Side-chain preferences of a minibinder against L-rhamnose mutarotase

The target is L-rhamnose mutarotase from Sphingopyxis.

Target sequence: MRARAVYLLDLRDADLAQEYADWHRPGRVPPAVLSDIRTAGIVGMEIFHSGNRLAMVVETREDGNLNCLRPGPETRAWEACMDAYQQPLSGAPMAVKWQPTNCIFNLSDHEN

Starting binder sequence: SSEEEDRRINEVAKRIIEDEEYAEEIIEDLGLSEEEAEVLREFYYLMRDRGVPISFAFIFMSSEALDILLDIFLRVINR

Backbone model:
């Protein structure tokens, strides 16, 4: 069983969208970053944008949560690089980068 | 070891989520600044109330906040 969630974040400027996307092309993301993501129990991750708004769709293993809070140094460097492109949503708490969302409709909940 | 340290950090994180008073005990015991306390409380809120998995903190928290959080946890396990 996989859980799916959607998170929101902005780019500082819509003009950064192509450069940001280029960082995420195959071969550009350090293998250690990908390994840390998978170790966190993530089995699917997609990032979409419209203008400066990013939406990240994450799928996780139900039983794969390893509860590891501390990423490797390559991941810390990667996230620091990404900080230059990203802007937390207006009103987000100071500690939050990717804002969690609430699912308000799932068609499967309406079967029978 | 680094693996043992990670295990102990994870135990602190789980206890913060499971025991409503533990985060406030840490704030008092370590004399955390308002900024540090805000980070710890937001961690608690995200994980417990919004259901964000603990293992995702390095993705969803700002880099500065994660540094603060991990420093707090290291201080807890080393006191």
């Amino acid at each position: 069983m996989r859980a799916r969630a959607v998170y929101l974040l902005d780019l500082r400027d819509a003009d950064l969208a192509q450069e940001y996307a280029d960082w995420h092309r195959p071969g550009r993301v350090p293998p250690a970053v990908l390994s840390d993501i998978r170790t966190a129990g993530i089995v699917g991750m997609e990032i979409f944008h419209s203008g400066n708004r990013l939406a990240m769709v994450v799928e996780t293993r139900e039983d794969g949560n390893l509860n590891c809070l501390r990423p490797g140094p390559e991941t810390r460097a990667w996230e620091a690089c990404m900080d230059a492109y990203q802007q937390p949503l207006s009103g987000a708490p100071m500690a939050v980068k990717w804002q969690p969302t609430n699912c308000i409709f799932n068609l499967s909940d309406h079967e029978n | 070891s680094s693996e043992e340290e990670d295990r102990r950090i994870n135990e602190v994180a789980k206890r913060i989520i499971e025991d409503e008073e533990y985060a406030e005990e840490i704030i008092e015991d370590l004399g955390l600044s308002e900024e540090e306390a805000e980070v710890l409380r937001e961690f608690y809120y995200l994980m417990r109330d919004r259901g964000v998995p603990i293992s995702f903190a390095f993705i969803f928290m700002s880099s500065e906040a994660l540094d603060i959080l991990l420093d707090i946890f290291l201080r807890v396990i080393n006191r």

All structures and outcomes here are computed predictions, and no binding was measured.

1. F58P with L70Q is predicted to impair binding. In binder helix 4, Phe58 lies against target Asp36, Ala40, Pro71 and Thr75, whereas proline reaches only Leu69 and Pro71. In helix 5, Gln70 keeps leucine's contact with target Arg70 and adds a hydrogen bond to the target's Leu69 backbone. Losing the ring and putting proline in a helix are plausible costs, though the mutations are not separated.

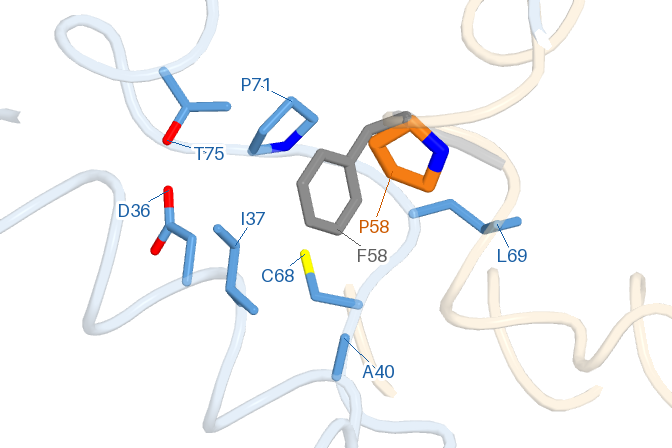
F58P, with the old side chain gray, the new one orange, and target residues including Asp36, Ala40, Pro71 and Thr75 blue. The close-ups each come from a single predicted structure, whose polar contacts are dashed; a bond that most other predictions lack is treated as absent in the text.

2. The F73L variant shows essentially unchanged binding in the prediction. Phe73, in binder helix 5, rests on target Leu69, which the shorter leucine hardly reaches, while binder Ser55 gains a hydrogen bond to the backbone of target Leu66. The ring's contact seems dispensable or compensated. The starting design remains the running best.

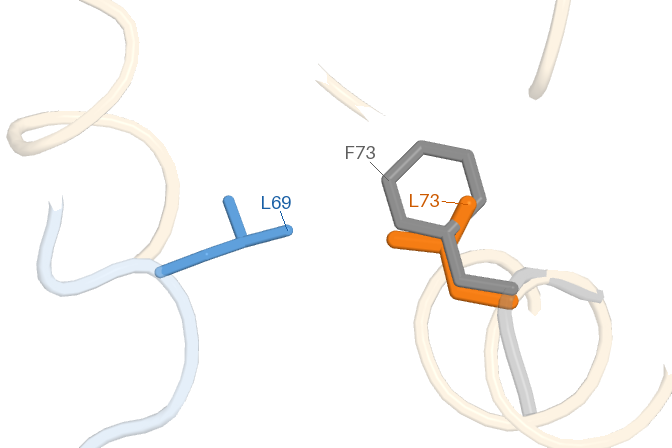
F73L beside target Leu69.

3. According to the structural model, S55I with M61Y decreases binding to the target. Ser55, in binder helix 4, hydrogen-bonds to the backbone of target Ala40; isoleucine keeps the packing but has no hydroxyl for that bond. In the following loop, Tyr61 settles on target Ala95, which methionine only grazed. Binder helix 3 also loses contacts with target Met94 and Ala95, so the cost could arise at either site.

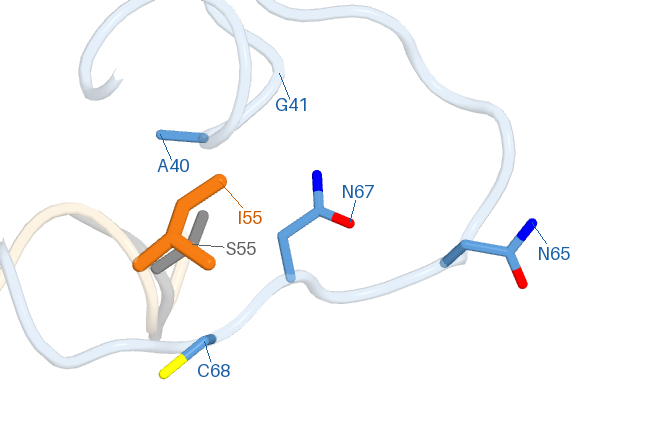
S55I near target Ala40 and Asn67.

4. Following D6Q and S55Q, the target is expected to be bound worse than by the running best. In binder helix 1, neutral Gln6 gives up aspartate's salt bridge to target Arg70, and binder Glu5 and Leu70 stop packing against that arginine. Gln55 retains the bond to target Ala40 but shifts from Asn67 to Leu66. The looser hold on the arginine may contribute, as may the extra bulk at binder position 55.

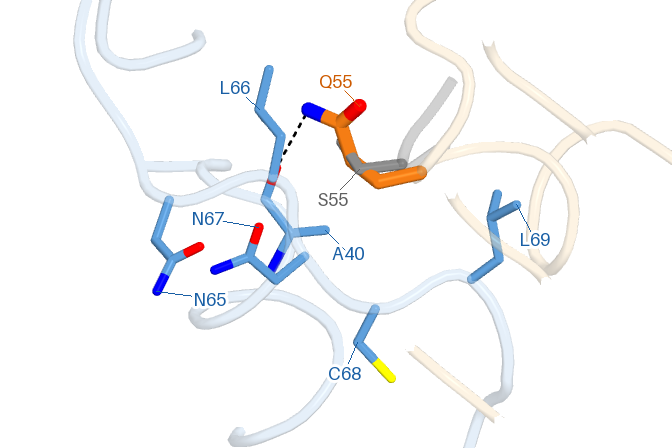
S55Q near target Ala40, Leu66 and Asn67.

5. N10F probably makes no difference to predicted binding. In binder helix 1, phenylalanine trades asparagine's hydrogen bond to the backbone of target Leu69 for contact with Leu66, and still touches Asn67. Binder helix 3 loses its packing against target Met94. The new nonpolar contact may offset these losses, but the mutation is not kept.

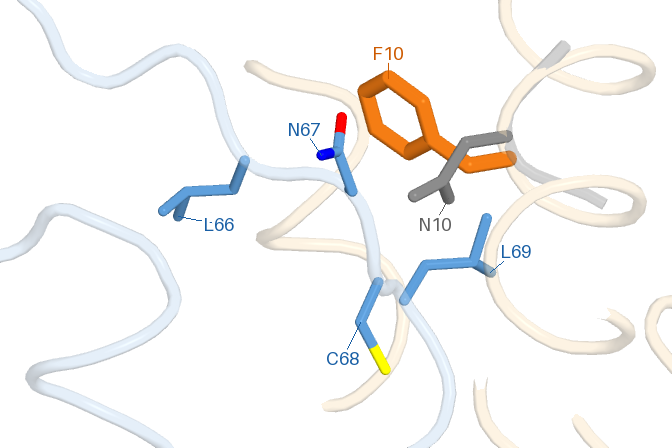
N10F beside target Leu66, Asn67 and Leu69.

6. The F60T variant shows better predicted binding and becomes the running best. In binder helix 4, threonine preserves the contacts with target Tyr7 and Trp98 and the backbone hydrogen bonds to Lys97 and Trp98. It lets go of target Met56, but binder Ile59 now meets Met56 and Trp98, and binder Phe58 reaches target Ile37. A smaller side chain here seems to let its neighbours seat more closely.

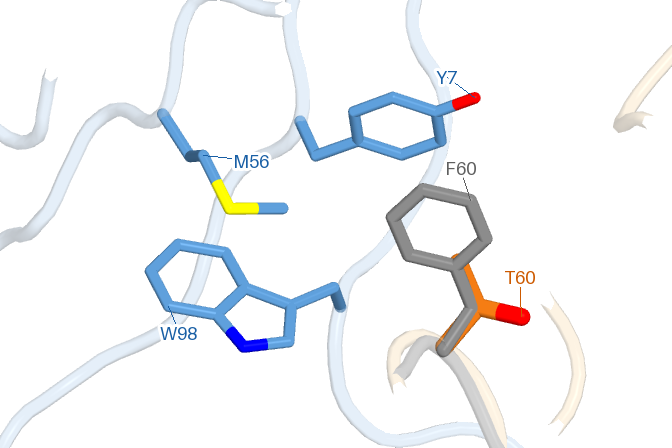
F60T among target Tyr7, Met56 and Trp98.

7. According to the structural model, E5N with I54M leaves binding largely unaffected. Asn5, in binder helix 1, loses glutamate's salt bridge to target Arg70. Met54, in helix 4, keeps isoleucine's contact with target Leu69 and adds Asn67. Nearby packing also shifts, and the gains and losses may balance. Neither mutation is kept.

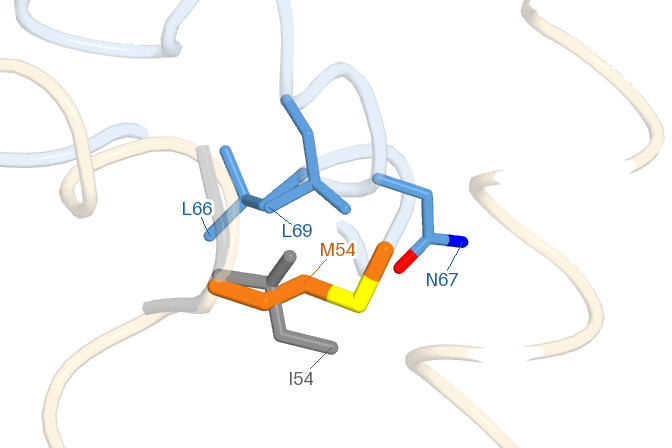
I54M beside target Leu66, Asn67 and Leu69.

8. With P53T and L74S, the target is predicted to be bound less well than by the running best. Binder Pro53, in the loop before helix 4, and Leu74, in helix 5, only brush the target, and their replacements add no firm contact. Elsewhere, packing against target Leu66, Leu69 and Arg70 is reduced. Direct contacts explain little; the original residues may support the binder's own shape.

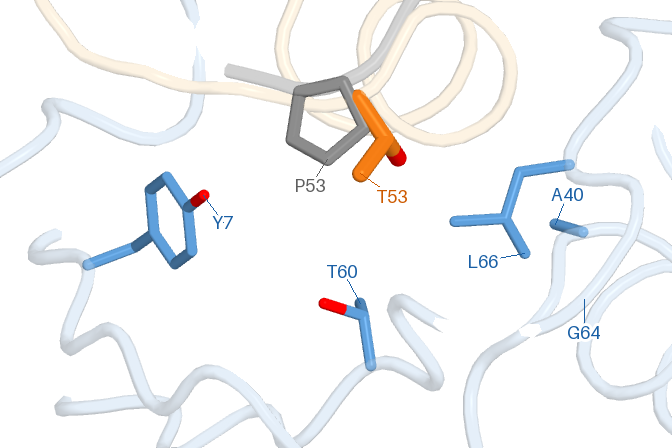
P53T near target Tyr7, Ala40 and Thr60.

9. R50H with L74V is expected to make no real difference to binding. In binder helix 3, histidine rests on target Pro100 as arginine does, and in helix 5, valine stays as marginal to target Arg70 as leucine. Binder Leu46 loses target Val96 at no evident cost. The running best stands.

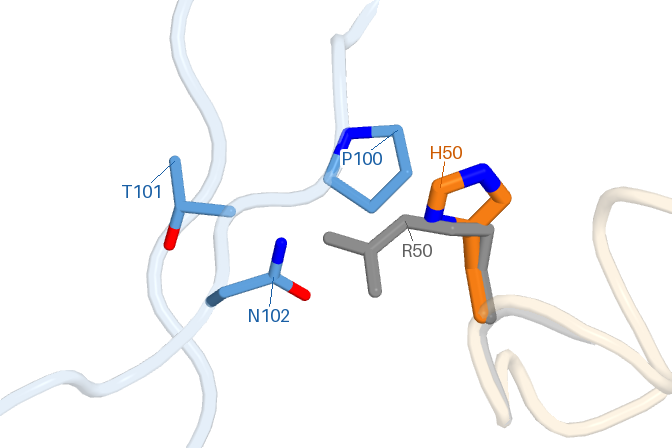
R50H beside target Pro100, Thr101 and Asn102.

10. The variant with D6N and R50V shows about the same computed binding. Binder Asn6 replaces the salt bridge to target Arg70 with a hydrogen bond, and Val50 still covers target Pro100. This suggests that neither charge is essential while the contact survives. Both mutations are left behind.

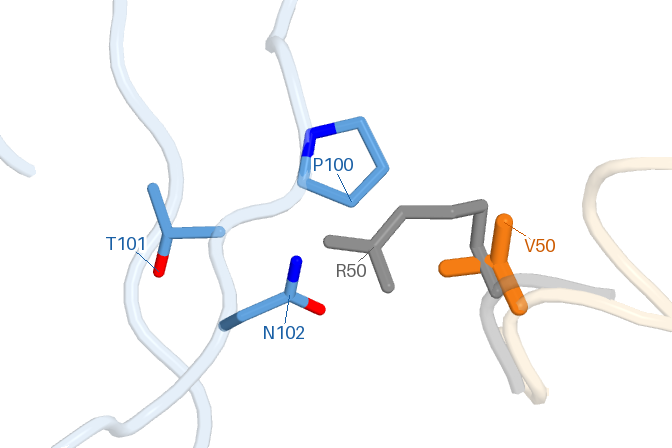
R50V beside target Pro100, Thr101 and Asn102.

11. According to the structural model, F56L with F58Y increases binding to the target. In binder helix 4, Leu56 keeps target Ile42 and Thr60, leaves Ala40 and Val58, and picks up Tyr7. Binder Tyr58 stays on target Pro71 and Thr75 but leaves Asp36 and Ile37. Leucine may fit this largely nonpolar patch more easily, but the contacts offer no clear explanation and neither mutation is isolated. Both join F60T in the running best.

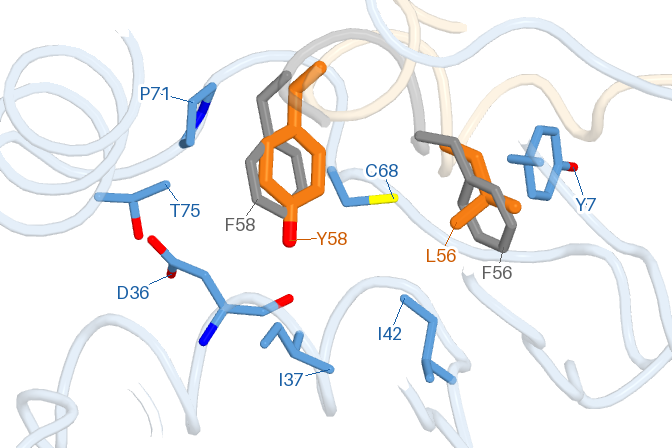
F56L and F58Y with target residues including Tyr7, Ile42, Pro71 and Thr75.

12. Following I59L and S62D, the target is expected to be bound about as well as by the running best. Binder position 59, in helix 4, makes only glancing contacts with either side chain. In the binder loop, Asp62 keeps serine's backbone hydrogen bond with target Ala95 and adds packing there. That bond needs no particular side chain, which may explain the tolerance. Neither mutation is retained.

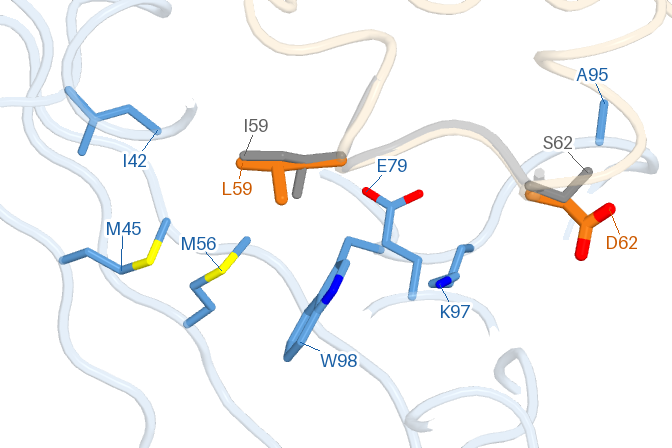
I59L and S62D with target residues including Ile42, Met45, Ala95 and Trp98.

13. E42D with R50Q is predicted to improve binding. In binder helix 3, the shorter Asp42 gives up target Val96, stays against Pro93 and Ala95, and gains hydrogen bonds to the backbone of Met94 and Ala95. Gln50 still touches target Pro100 but lacks arginine's bond to its backbone. Binder Tyr45 now lies on target Pro93 and Val96 and hydrogen-bonds to Gln99. A closer fit to this target loop plausibly explains the pair's gain, and both are carried forward.

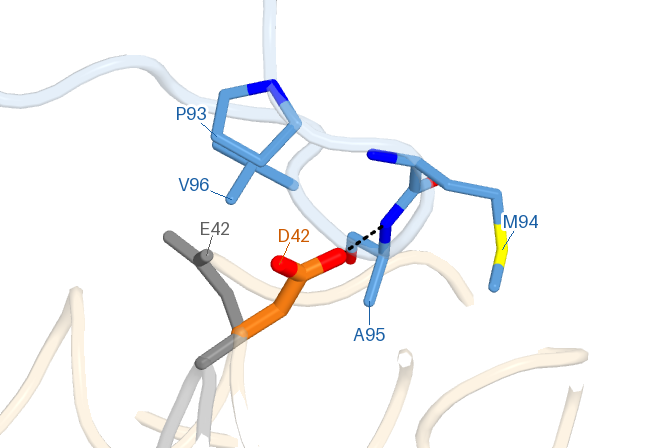
E42D beside target Pro93, Met94, Ala95 and Val96.

14. The I59L variant shows unchanged binding in the model. Binder Ile59 now lies against target Met56, and leucine does the same. Either branched, nonpolar side chain appears to suit the methionine, and isoleucine stays.

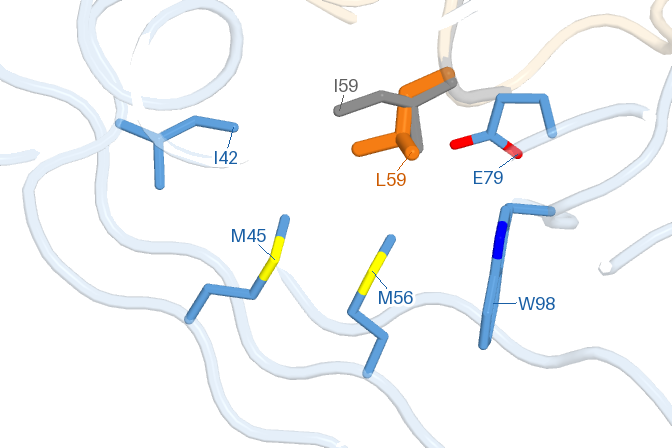
I59L with target residues including Met45, Met56 and Trp98.

15. According to the structural model, Y58F with L70V leaves binding much as it is. Binder Phe58 keeps target Pro71 and Thr75 and adds Ile37, Ala40 and Cys68, while Val70 maintains the contact with target Arg70. The tyrosine hydroxyl therefore looks unnecessary, and wider contact brings no evident gain. The running best is unchanged.

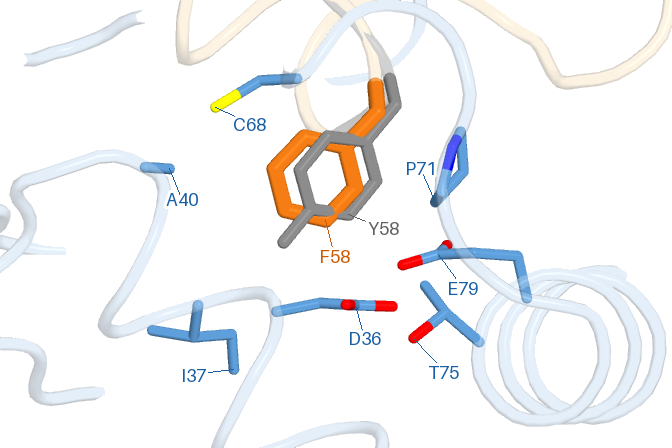
Y58F with target residues including Ile37, Ala40, Pro71 and Thr75.

16. Following D42L and T60Y, the target is predicted to be bound far worse than by the running best. Binder Leu42 cannot make aspartate's hydrogen bonds to target Met94 and Ala95, and binder Tyr45 loses target Pro93, Val96 and Gln99. Binder Tyr60 still touches target Tyr7 and Trp98 but loses the backbone bond to Trp98. Removing a polar anchor and restoring a bulky ring probably unsettle the same stretch of target, in unknown shares.

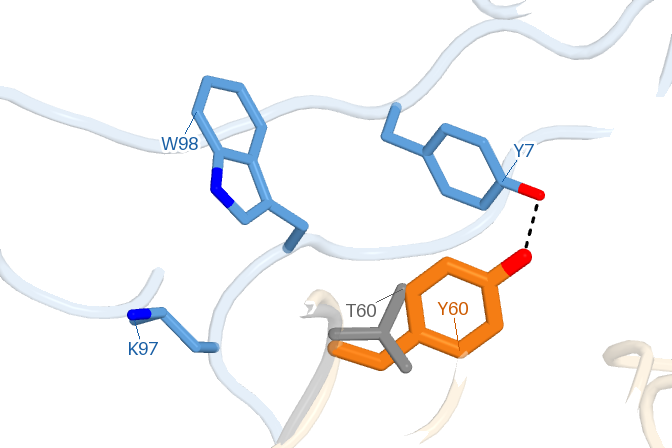
T60Y beside target Tyr7, Lys97 and Trp98.

17. L56Q with S63A probably leaves predicted binding where it is. Binder Gln56 stays on target Ile42 and turns leucine's packing against target Thr60 into a hydrogen bond. Ala63, in binder helix 5, loses serine's hydrogen bond to target Asp83, and the contacts of helix 1 rearrange. These changes may cancel, and neither mutation is adopted.

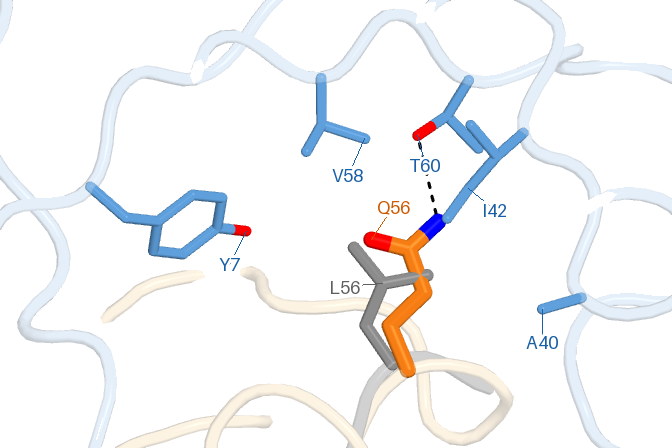
L56Q with target residues including Tyr7, Ile42 and Thr60.

18. The D67E variant shows similar computed binding. In binder helix 5, glutamate keeps aspartate's salt bridge to target Arg76, whose flexible side chain presumably accommodates either length. Binder Asn10 gains a bond to the backbone of target Leu66 without evident benefit, and Asp67 stays.

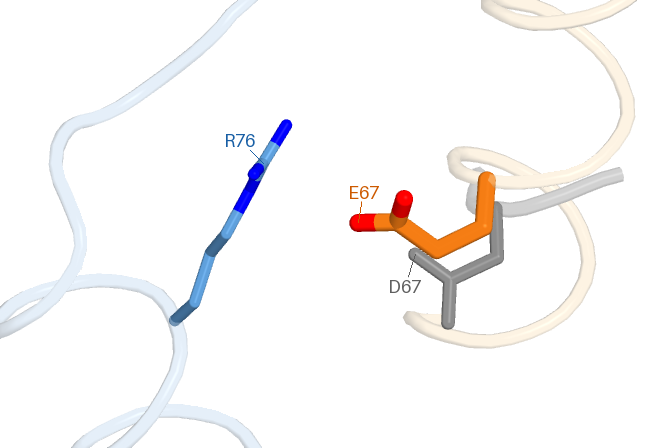
D67E beside target Arg76.

19. According to the structural model, S62K with D67E leaves binding essentially unaffected. Binder Lys62 keeps the backbone bond with target Ala95, stretches across Pro88, Met94, Ala95 and Val96, and hydrogen-bonds to the Met94 backbone. Glu67 again pairs with target Arg76. The added contacts bring no clear gain, perhaps because holding a flexible lysine in place has its own cost. Neither mutation is kept.

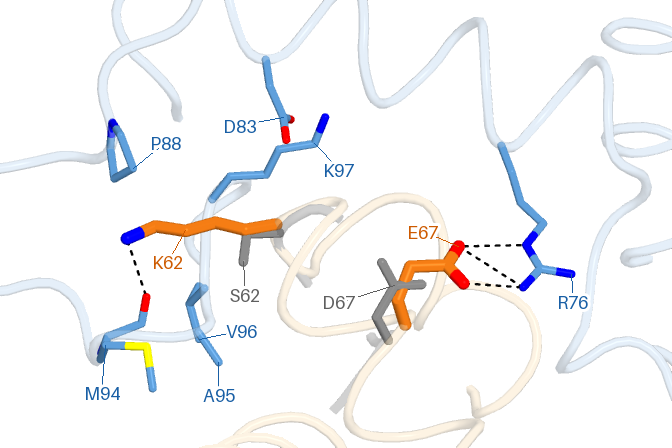
S62K and D67E with target residues including Arg76, Pro88, Met94 and Ala95.

The best design overall is variant 13, which carries E42D, R50Q, F56L, F58Y and F60T. It is predicted to bind far better than the starting design, and its interface is modelled with confidence.

Final binder sequence: SSEEEDRRINEVAKRIIEDEEYAEEIIEDLGLSEEEAEVLRDFYYLMRDQGVPISLAYITMSSEALDILLDIFLRVINR

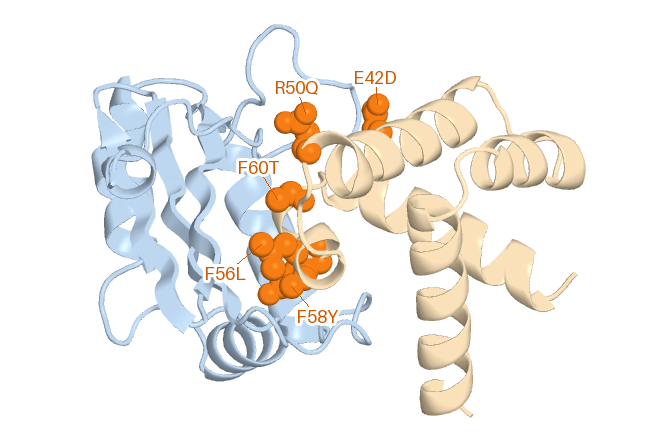
The final complex, with the target pale blue, the binder pale orange and the side chains that differ from the start as orange spheres.

The predictions favor a binder that fits closely along the target's Pro93 to Pro100 loop and hydrogen-bonds to its backbone. The clearest preference is for a small side chain at binder position 60, where threonine, the only gain traced to a single mutation, sits against target Tyr7 and Trp98. Binder Asp42 is favored in combination with Gln50, with Tyr45 lying on the same loop. Binder positions 50 and 62 accept varied side chains that preserve their contacts with target Pro100 and Ala95, respectively.

In binder helix 4, the predictions favor serine at 55, leucine or possibly glutamine at 56, an aromatic ring at 58 against target Pro71 and Thr75, and isoleucine or leucine at 59 against target Met56. Acidic binder residues at 5, 6 and 67 meet target Arg70 and Arg76, although asparagine is tolerated at either 5 or 6.

The main thing to avoid is a bulky ring at binder position 60, above all together with leucine at 42. Proline at 58, larger residues at 55, and joint replacement of binder Pro53 and Leu74 also look unfavorable, though these warnings all rest on paired mutations.